# Tuning a nanobody against ribosomal protein uS17

The target was small ribosomal subunit protein uS17 from Sulfurimonas denitrificans: MTHKREIQGNVVKISGDKTASIVVERRVMHPRYHKVVKRFKKYLVHDERNELKVGDEIVAIECRPLSKTKSYRLKSVVVGVK

The starting binder was a 121-residue nanobody: QVQLVESGGGSVQAGGSLRLSCAASGVFSSFYSIGWFRQAPGKQREFVAAILIKDGITYYADSVKGRFTITRDNAKNTMYLQMDSLKPEDTAVYYCNALLPESEDDFARYWGQGTQVTVSS

The predicted pose of the binder on its target:
């Protein structure tokens, strides 16, 4: 039984035809001050219908690699930009 | 650490204009993006406009296209939002937002304190 990973983040760039860049919040320990800080990791997401806009909050789901750097596809838009 | 300070908010009649400013303590060339979000009372924060620093590409929410223009002055480390043809539905607190790279794929996000814009009929 295989479970596909899901990530949730905000679109920050339209990176080409059918491709958007999102940033996903991560919590990391600051190595010097030993406190938890928020960081944002960038992922490329496949957008088959070219429906994403900068500012959208979305869920992406892991898929077979579509290119060297694109292993996620759009699953749903949580909060769309009007 | 980066600080963002908004200014230029205020009250204006519908059809009027305002220009918001966002002064940054960091050098713009180190940013990934800088832009504006807004939040009206009782509503979710929404994207307004942004500039990608490397290539200068701008993005706008559909609700503001043609009426708002985002620009920057690198010498002053200041971003502007020119807001023309203002409507009552533009009433909100406007927040400056920046994304800064911290390593290859990691970013930090910074917000200003917000500036109130009120558009009356």
């Amino acid at each position: 039984m295989t479970h596909k990973r899901e990530i949730q983040g905000n679109v920050v760039k339209i990176s080409g035809d059918k491709t958007a860049s999102i940033v996903v919040e991560r919590r990391v320990m600051h190595p010097r001050y030993h406190k938890v800080v928020k960081r944002f990791k960038k992922y490329l997401v496949h957008d088959e219908r070219n429906e994403l806009k900068v500012g959208d909050e979305i869920v992406a789901i892991e898929c077979r690699p579509l290119s060297k750097t694109k292993s996620y596809r759009l699953k749903s838009v949580v909060v769309g930009v009007k | 650490q980066v600080q963002l300070v908004e200014s230029g908010g205020g009250s204006v009649q519908a059809g009027g204009s305002l220009r918001l400013s966002c002064a940054a303590s960091g050098v713009f060339s180190s940013f990934y993006s800088i832009g504006w979000f807004r939040q009206a009372p009782g509503k979710q924060r929404e994207f307004v406009a942004a500039i990608l620093i490397k290539d200068g590409i701008t993005y706008y929410a559909d609700s503001v296209k043609g009426r708002f223009t985002i620009t920057r002055d690198n010498a002053k480390n200041t971003m502007y939002l020119q807001m023309d043809s203002l409507k009552p539905e533009d009433t909100a607190v406007y927040y400056c937002n920046a994304l800064l790279p911290e390593s290859e794929d990691d970013f930090a996000r910074y917000w200003g304190q917000g500036t109130q814009v009120t558009v009356s009929s």

Residues are numbered sequentially along each chain, not by an antibody scheme. Nothing was tested at the bench: all structures and binding effects are computed.

The site lay mainly on strands, mixing nonpolar side chains with basic ones. The nanobody's CDR1 and CDR2 covered the target's Val12, Lys13 and Ile14, its framework met Lys53, Val54 and the C-terminus, and CDR3 ran along Arg39 to Lys42. This design was the first lead.

## 1. L52G+Y59L+L99I+F107Y

In CDR2, Leu52 rested on target Lys13, while Tyr59 touched Lys13, Ile14 and Val54 and hydrogen-bonded to the Ile14 backbone. In CDR3, Leu99 met target Val12, and Phe107 lay against Phe40 and Lys42. Predicted binding was far weaker, with no reliable placement of the nanobody. No single mutation could be blamed.

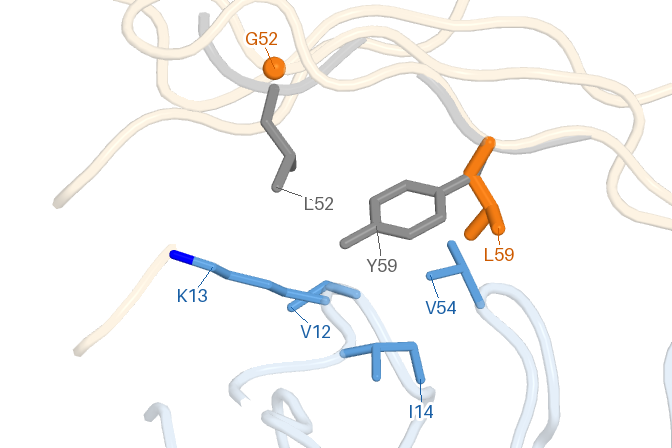
Y59L and L52G, overlaid on the lead's pose near target Val12, Lys13, Ile14 and Val54, with old side chains gray, new ones orange and target residues blue. Here and below, any dashes link polar atoms that lie close in one sampled model; the text goes by what most predictions agree on, which may be fewer bonds.

## 2. D55S

Asp55 of CDR2 formed a salt bridge with target Lys13. With serine there, the modelled interface deteriorated sharply and the pose became uncertain. Serine is short and uncharged, so this lead may have depended on the ion pair.

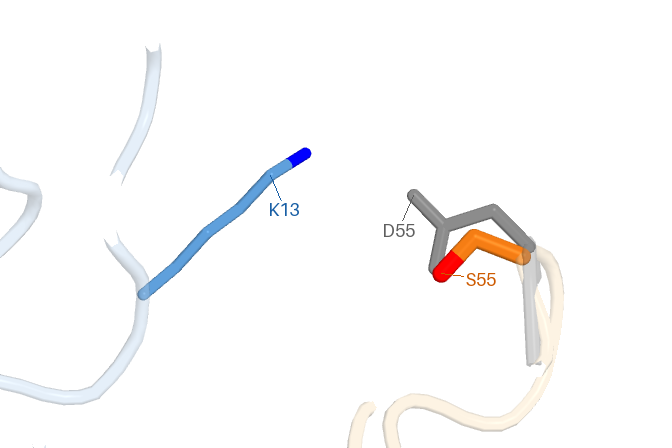
D55S beside target Lys13, overlaid on the lead's pose.

## 3. Y59W

Tryptophan replaced the tyrosine that spanned target Lys13, Ile14 and Val54. Predicted binding weakened greatly, and no dependable complex emerged. The larger ring probably fitted poorly, and it lacks tyrosine's hydroxyl.

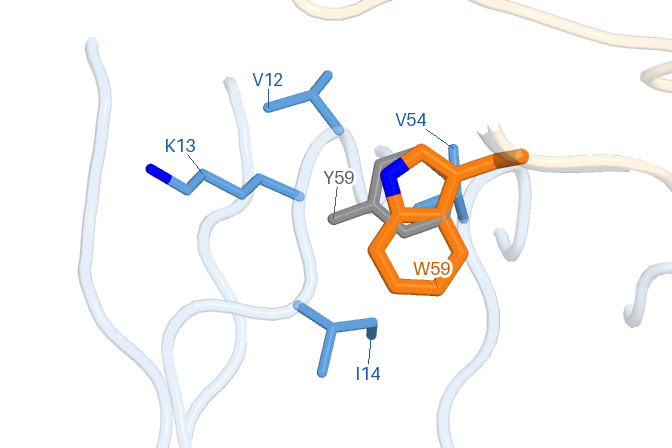
Y59W on the lead's pose, with target Val12, Lys13, Ile14 and Val54.

## 4. Y32H+D105N+D106L+F107E

Tyr32 of CDR1 touched target Val12. In CDR3, Asp105 and Phe107 made backbone hydrogen bonds to target Lys42 and Phe40 respectively, and Asp106 grazed Phe40 and Lys41. The modelled interface deteriorated severely, leaving no trustworthy pose. Burying glutamate against Phe40 could be costly, but its effect was not separated from the rest.

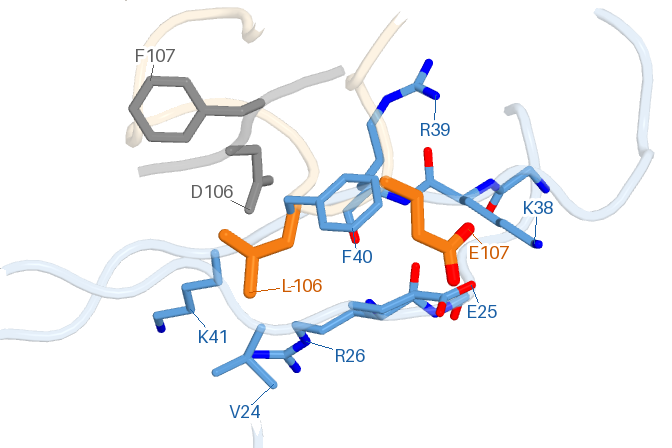
F107E and D106L on the lead's pose, near target Val24 to Arg27 and Val37 to Lys41.

## 5. Y32D

Aspartate took the place of the ring that lay against target Val12. The result was much weaker predicted binding and an unresolved pose. A small charged group is presumably a poor partner for valine.

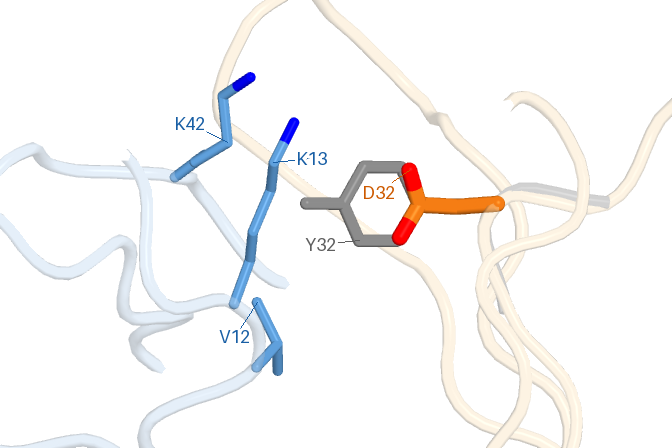
Y32D overlaid on the lead's pose, with target Val12, Lys13 and Lys42.

## 6. F107T

Phe107 contacted target Phe40 and Lys42. The modelled interface deteriorated markedly with threonine, and the nanobody could not be placed with confidence. Threonine can make the same backbone hydrogen bond, so the missing aromatic surface was the likelier cause.

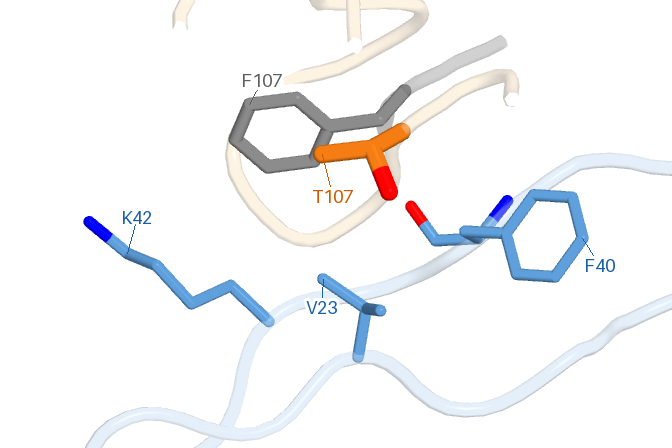
F107T on the lead's pose, facing target Val23, Phe40 and Lys42.

## 7. A108D

Ala108 of CDR3 had no steady contact with the target. Predicted binding was stronger, and this design became the current lead. Asp108 formed a salt bridge with target Arg39, apparently putting an idle position to use.

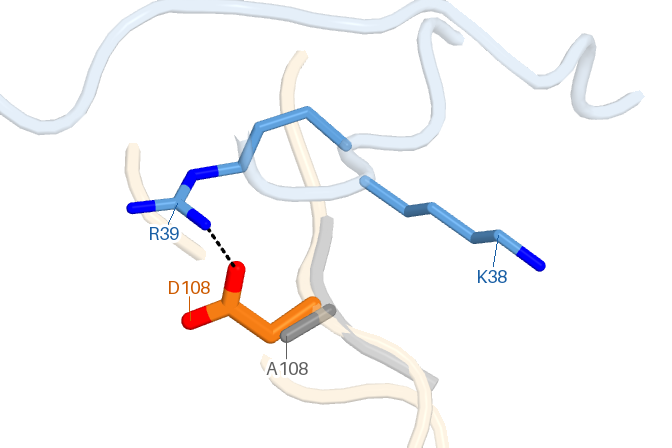
A108D beside target Lys38 and Arg39.

## 8. L52M

Leu52 leaned on target Lys13. Methionine made predicted binding far weaker, with no credible pose. Both side chains are nonpolar and similar in size, and the contacts offered no explanation.

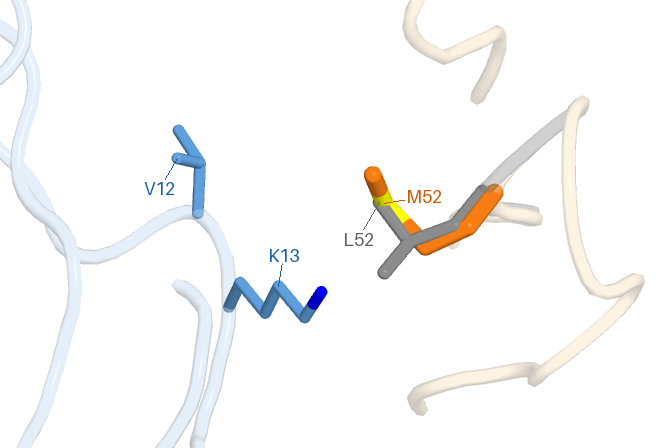
L52M overlaid on the lead's pose near target Val12 and Lys13.

## 9. D106E

In the current lead, Asp106 formed a salt bridge with target Arg26. The modelled interface improved, and the mutation was carried forward. Glu106 kept that bridge and also lay against target Lys41, probably thanks to its extra methylene. Framework contacts seen at the start also returned: Phe47 met target Val81, and Asp62 and Ser63 made backbone hydrogen bonds with Lys82.

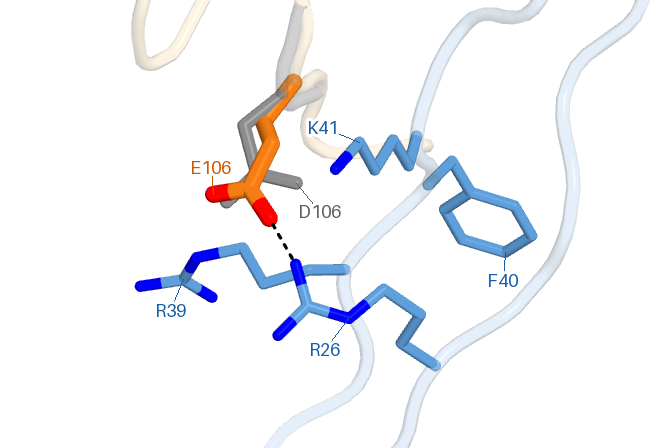
D106E among target Arg26, Arg39, Phe40 and Lys41.

## 10. F28I+I34M+L52M+E102L

Phe28 and Ile34 of CDR1 had no lasting target contacts. Leu52 touched target Lys13, and Glu102 of CDR3 lay along Arg39. Predicted binding strengthened, and all four mutations entered the current lead.

Met52 and Leu102 kept the same partners, while Ile28 and Met34 still made no steady contact. Tyr32 lost its packing against target Val12, Asp55 its bridge to Lys13, and Glu106 its contact with Lys41. These changes did not explain the gain, and no one mutation could be credited. Since L52M alone had been damaging, its effect seemed to depend on the surrounding sequence.

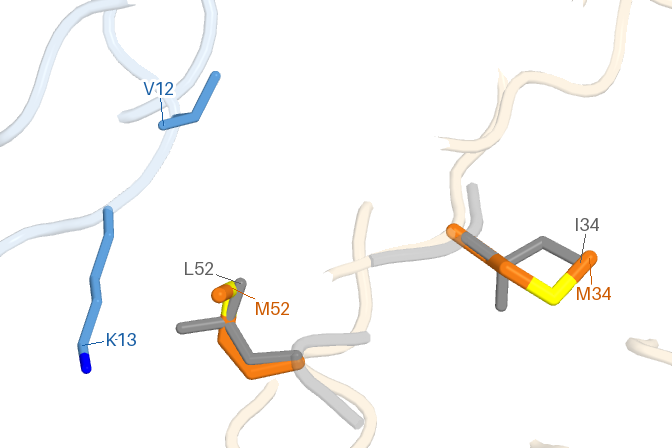
L52M and I34M, shown with target Val12 and Lys13.

## 11. Y32Q+A50G+Y59F+L102M

Tyr32 now only brushed target Val12, Lys13, Ser21 and Lys42, and Ala50 of CDR2 just reached Val54. Tyr59 retained its packing and hydrogen bond, and Leu102 rested on target Arg39. The modelled interface deteriorated badly, and no convincing pose remained. Losing the Tyr59 hydroxyl may have contributed, though the effects were confounded.

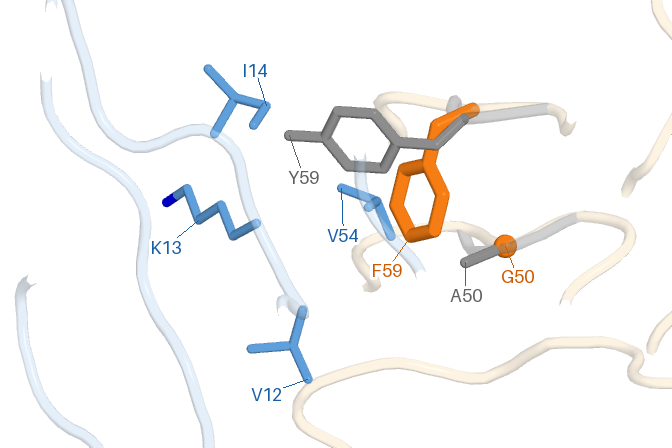
Y59F and A50G on the lead's pose, with target Val12, Lys13, Ile14 and Val54.

## 12. E106M

By this stage Glu106 only skimmed target Phe40. Predicted binding was essentially unchanged, so the current lead kept glutamate. Met106 lay against target Arg39 and Lys41, and Asp108 drew against Arg39, but Phe107 lost its contact with Val23. The gains and the loss may have cancelled.

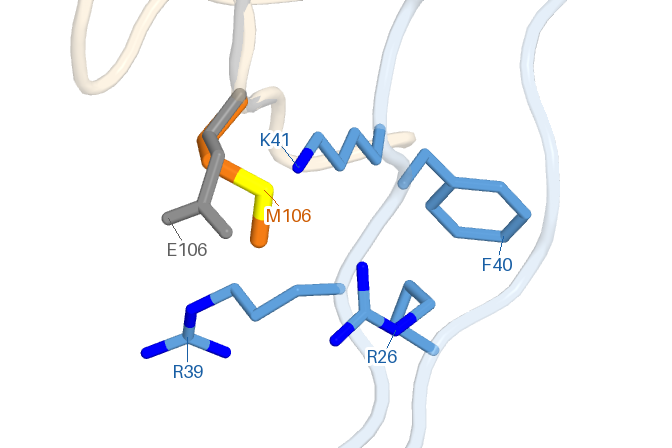
E106M near target Arg26, Arg39, Phe40 and Lys41.

## 13. Y32D

This mutation was tried again, now that Tyr32 touched the target only lightly. Predicted binding was far weaker. Asp32 formed a salt bridge with target Lys42 and Asp108 gained packing against Arg39, but Phe107 lost Val23. The tyrosine may have supported the neighbouring loops in a way that an ion pair could not replace.

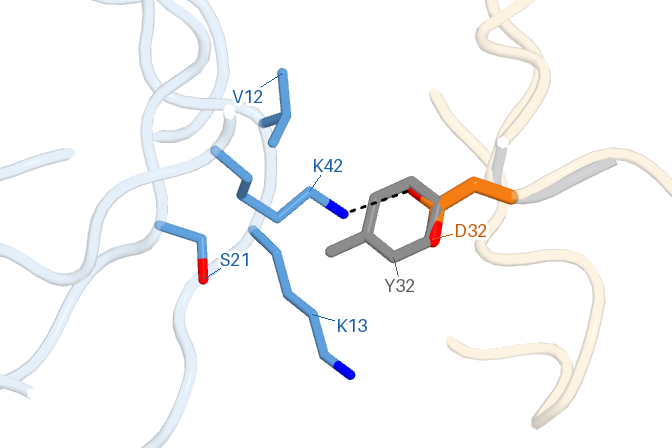
Y32D with target Val12, Lys13, Ser21 and Lys42.

## 14. Y59I

Tyr59 still contacted target Lys13, Ile14 and Val54 and bonded to the Ile14 backbone. Isoleucine caused a large deterioration of the modelled interface. Only the Val54 contact survived, suggesting that the branched side chain was too short to span the patch.

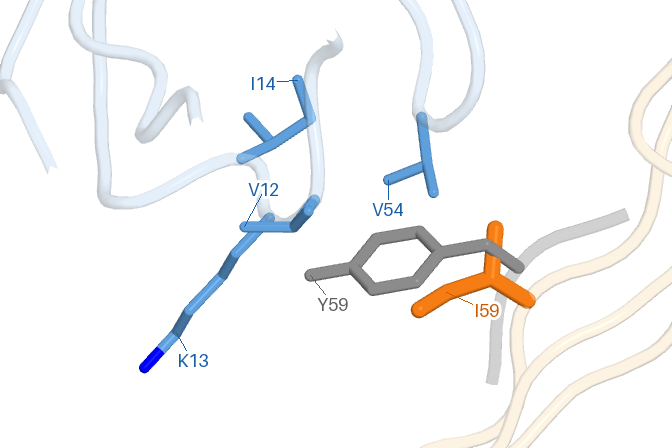
Y59I facing target Val12, Lys13, Ile14 and Val54.

## 15. Y59F

This mutation removed only the Tyr59 hydroxyl, the likely donor to the target's Ile14 backbone. Predicted binding was weaker. Phe59 kept all three packing partners, and Asp108 gained packing against target Arg39, but the hydrogen bond disappeared. The loss was milder than with isoleucine, implying that ring and hydroxyl each contributed.

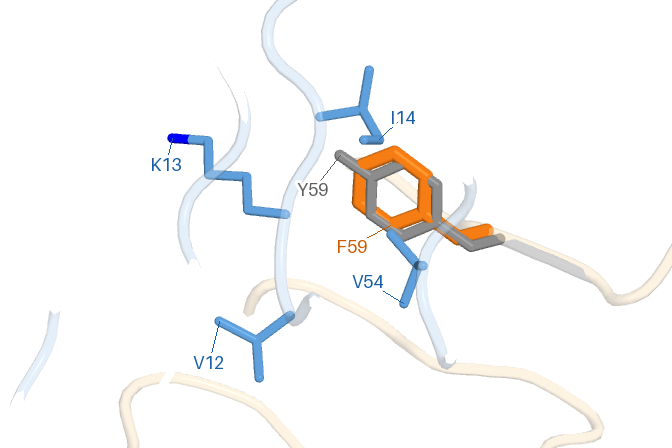
Y59F against target Val12, Lys13, Ile14 and Val54.

## 16. A50M

Ala50 made only glancing contact with target Val54. The modelled interface deteriorated, and the current lead stood. Met50 reached target Val12 and Val54, but Tyr59 lost its contacts with Lys13 and Ile14, including the hydrogen bond. The added bulk probably pushed the tyrosine aside.

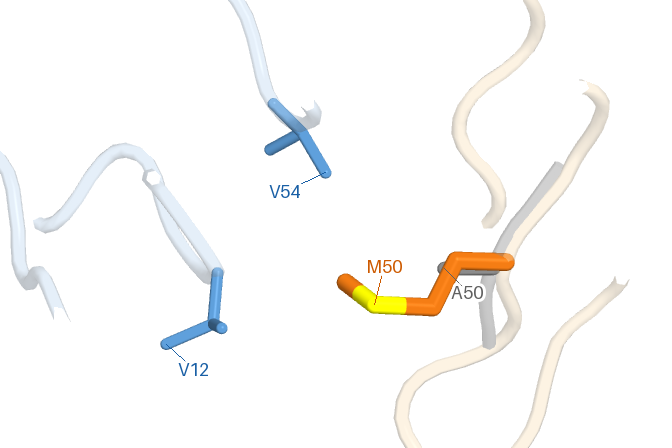
A50M near target Val12 and Val54.

## The final design

Design 10 was the best overall, carrying F28I+I34M+L52M+E102L+D106E+A108D. Its interface was modelled with confidence, and its predicted binding was far stronger than at the start.

Final sequence: QVQLVESGGGSVQAGGSLRLSCAASGVISSFYSMGWFRQAPGKQREFVAAIMIKDGITYYADSVKGRFTITRDNAKNTMYLQMDSLKPEDTAVYYCNALLPLSEDEFDRYWGQGTQVTVSS

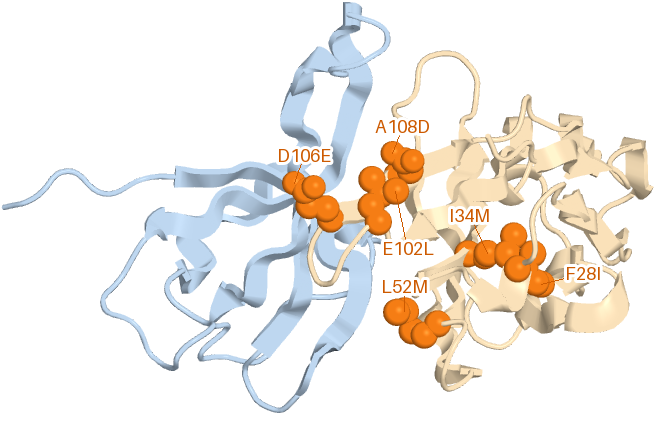
The final complex, with the target pale blue, the nanobody pale orange and side chains that differ from the start as orange spheres.

## What this target wants

The predictions favor two aromatic anchors on the binder. Tyrosine at 59 covers target Lys13, Ile14 and Val54 and bonds to the Ile14 backbone. Phenylalanine at 107 covers Val23, Phe40 and Lys42, within a CDR3 stretch that pairs with the target's backbone.

They also favor acids facing the target's basic residues, most clearly Asp108 opposite Arg39. Asp105 with Lys41 and Asp62 with Lys53 follow the same pattern, though neither was tested alone. The binder's Phe47, Met52, Leu99 and Leu102 supply nonpolar packing, and position 106 accepts either glutamate or methionine.

The predictions argue against replacing Tyr59, shrinking Phe107, crowding position 50 or putting aspartate at 32. Changes at 52 and 55 call for caution, because their roles appeared to shift with the surrounding sequence. A new contact is unlikely to help if it disturbs one of the anchors.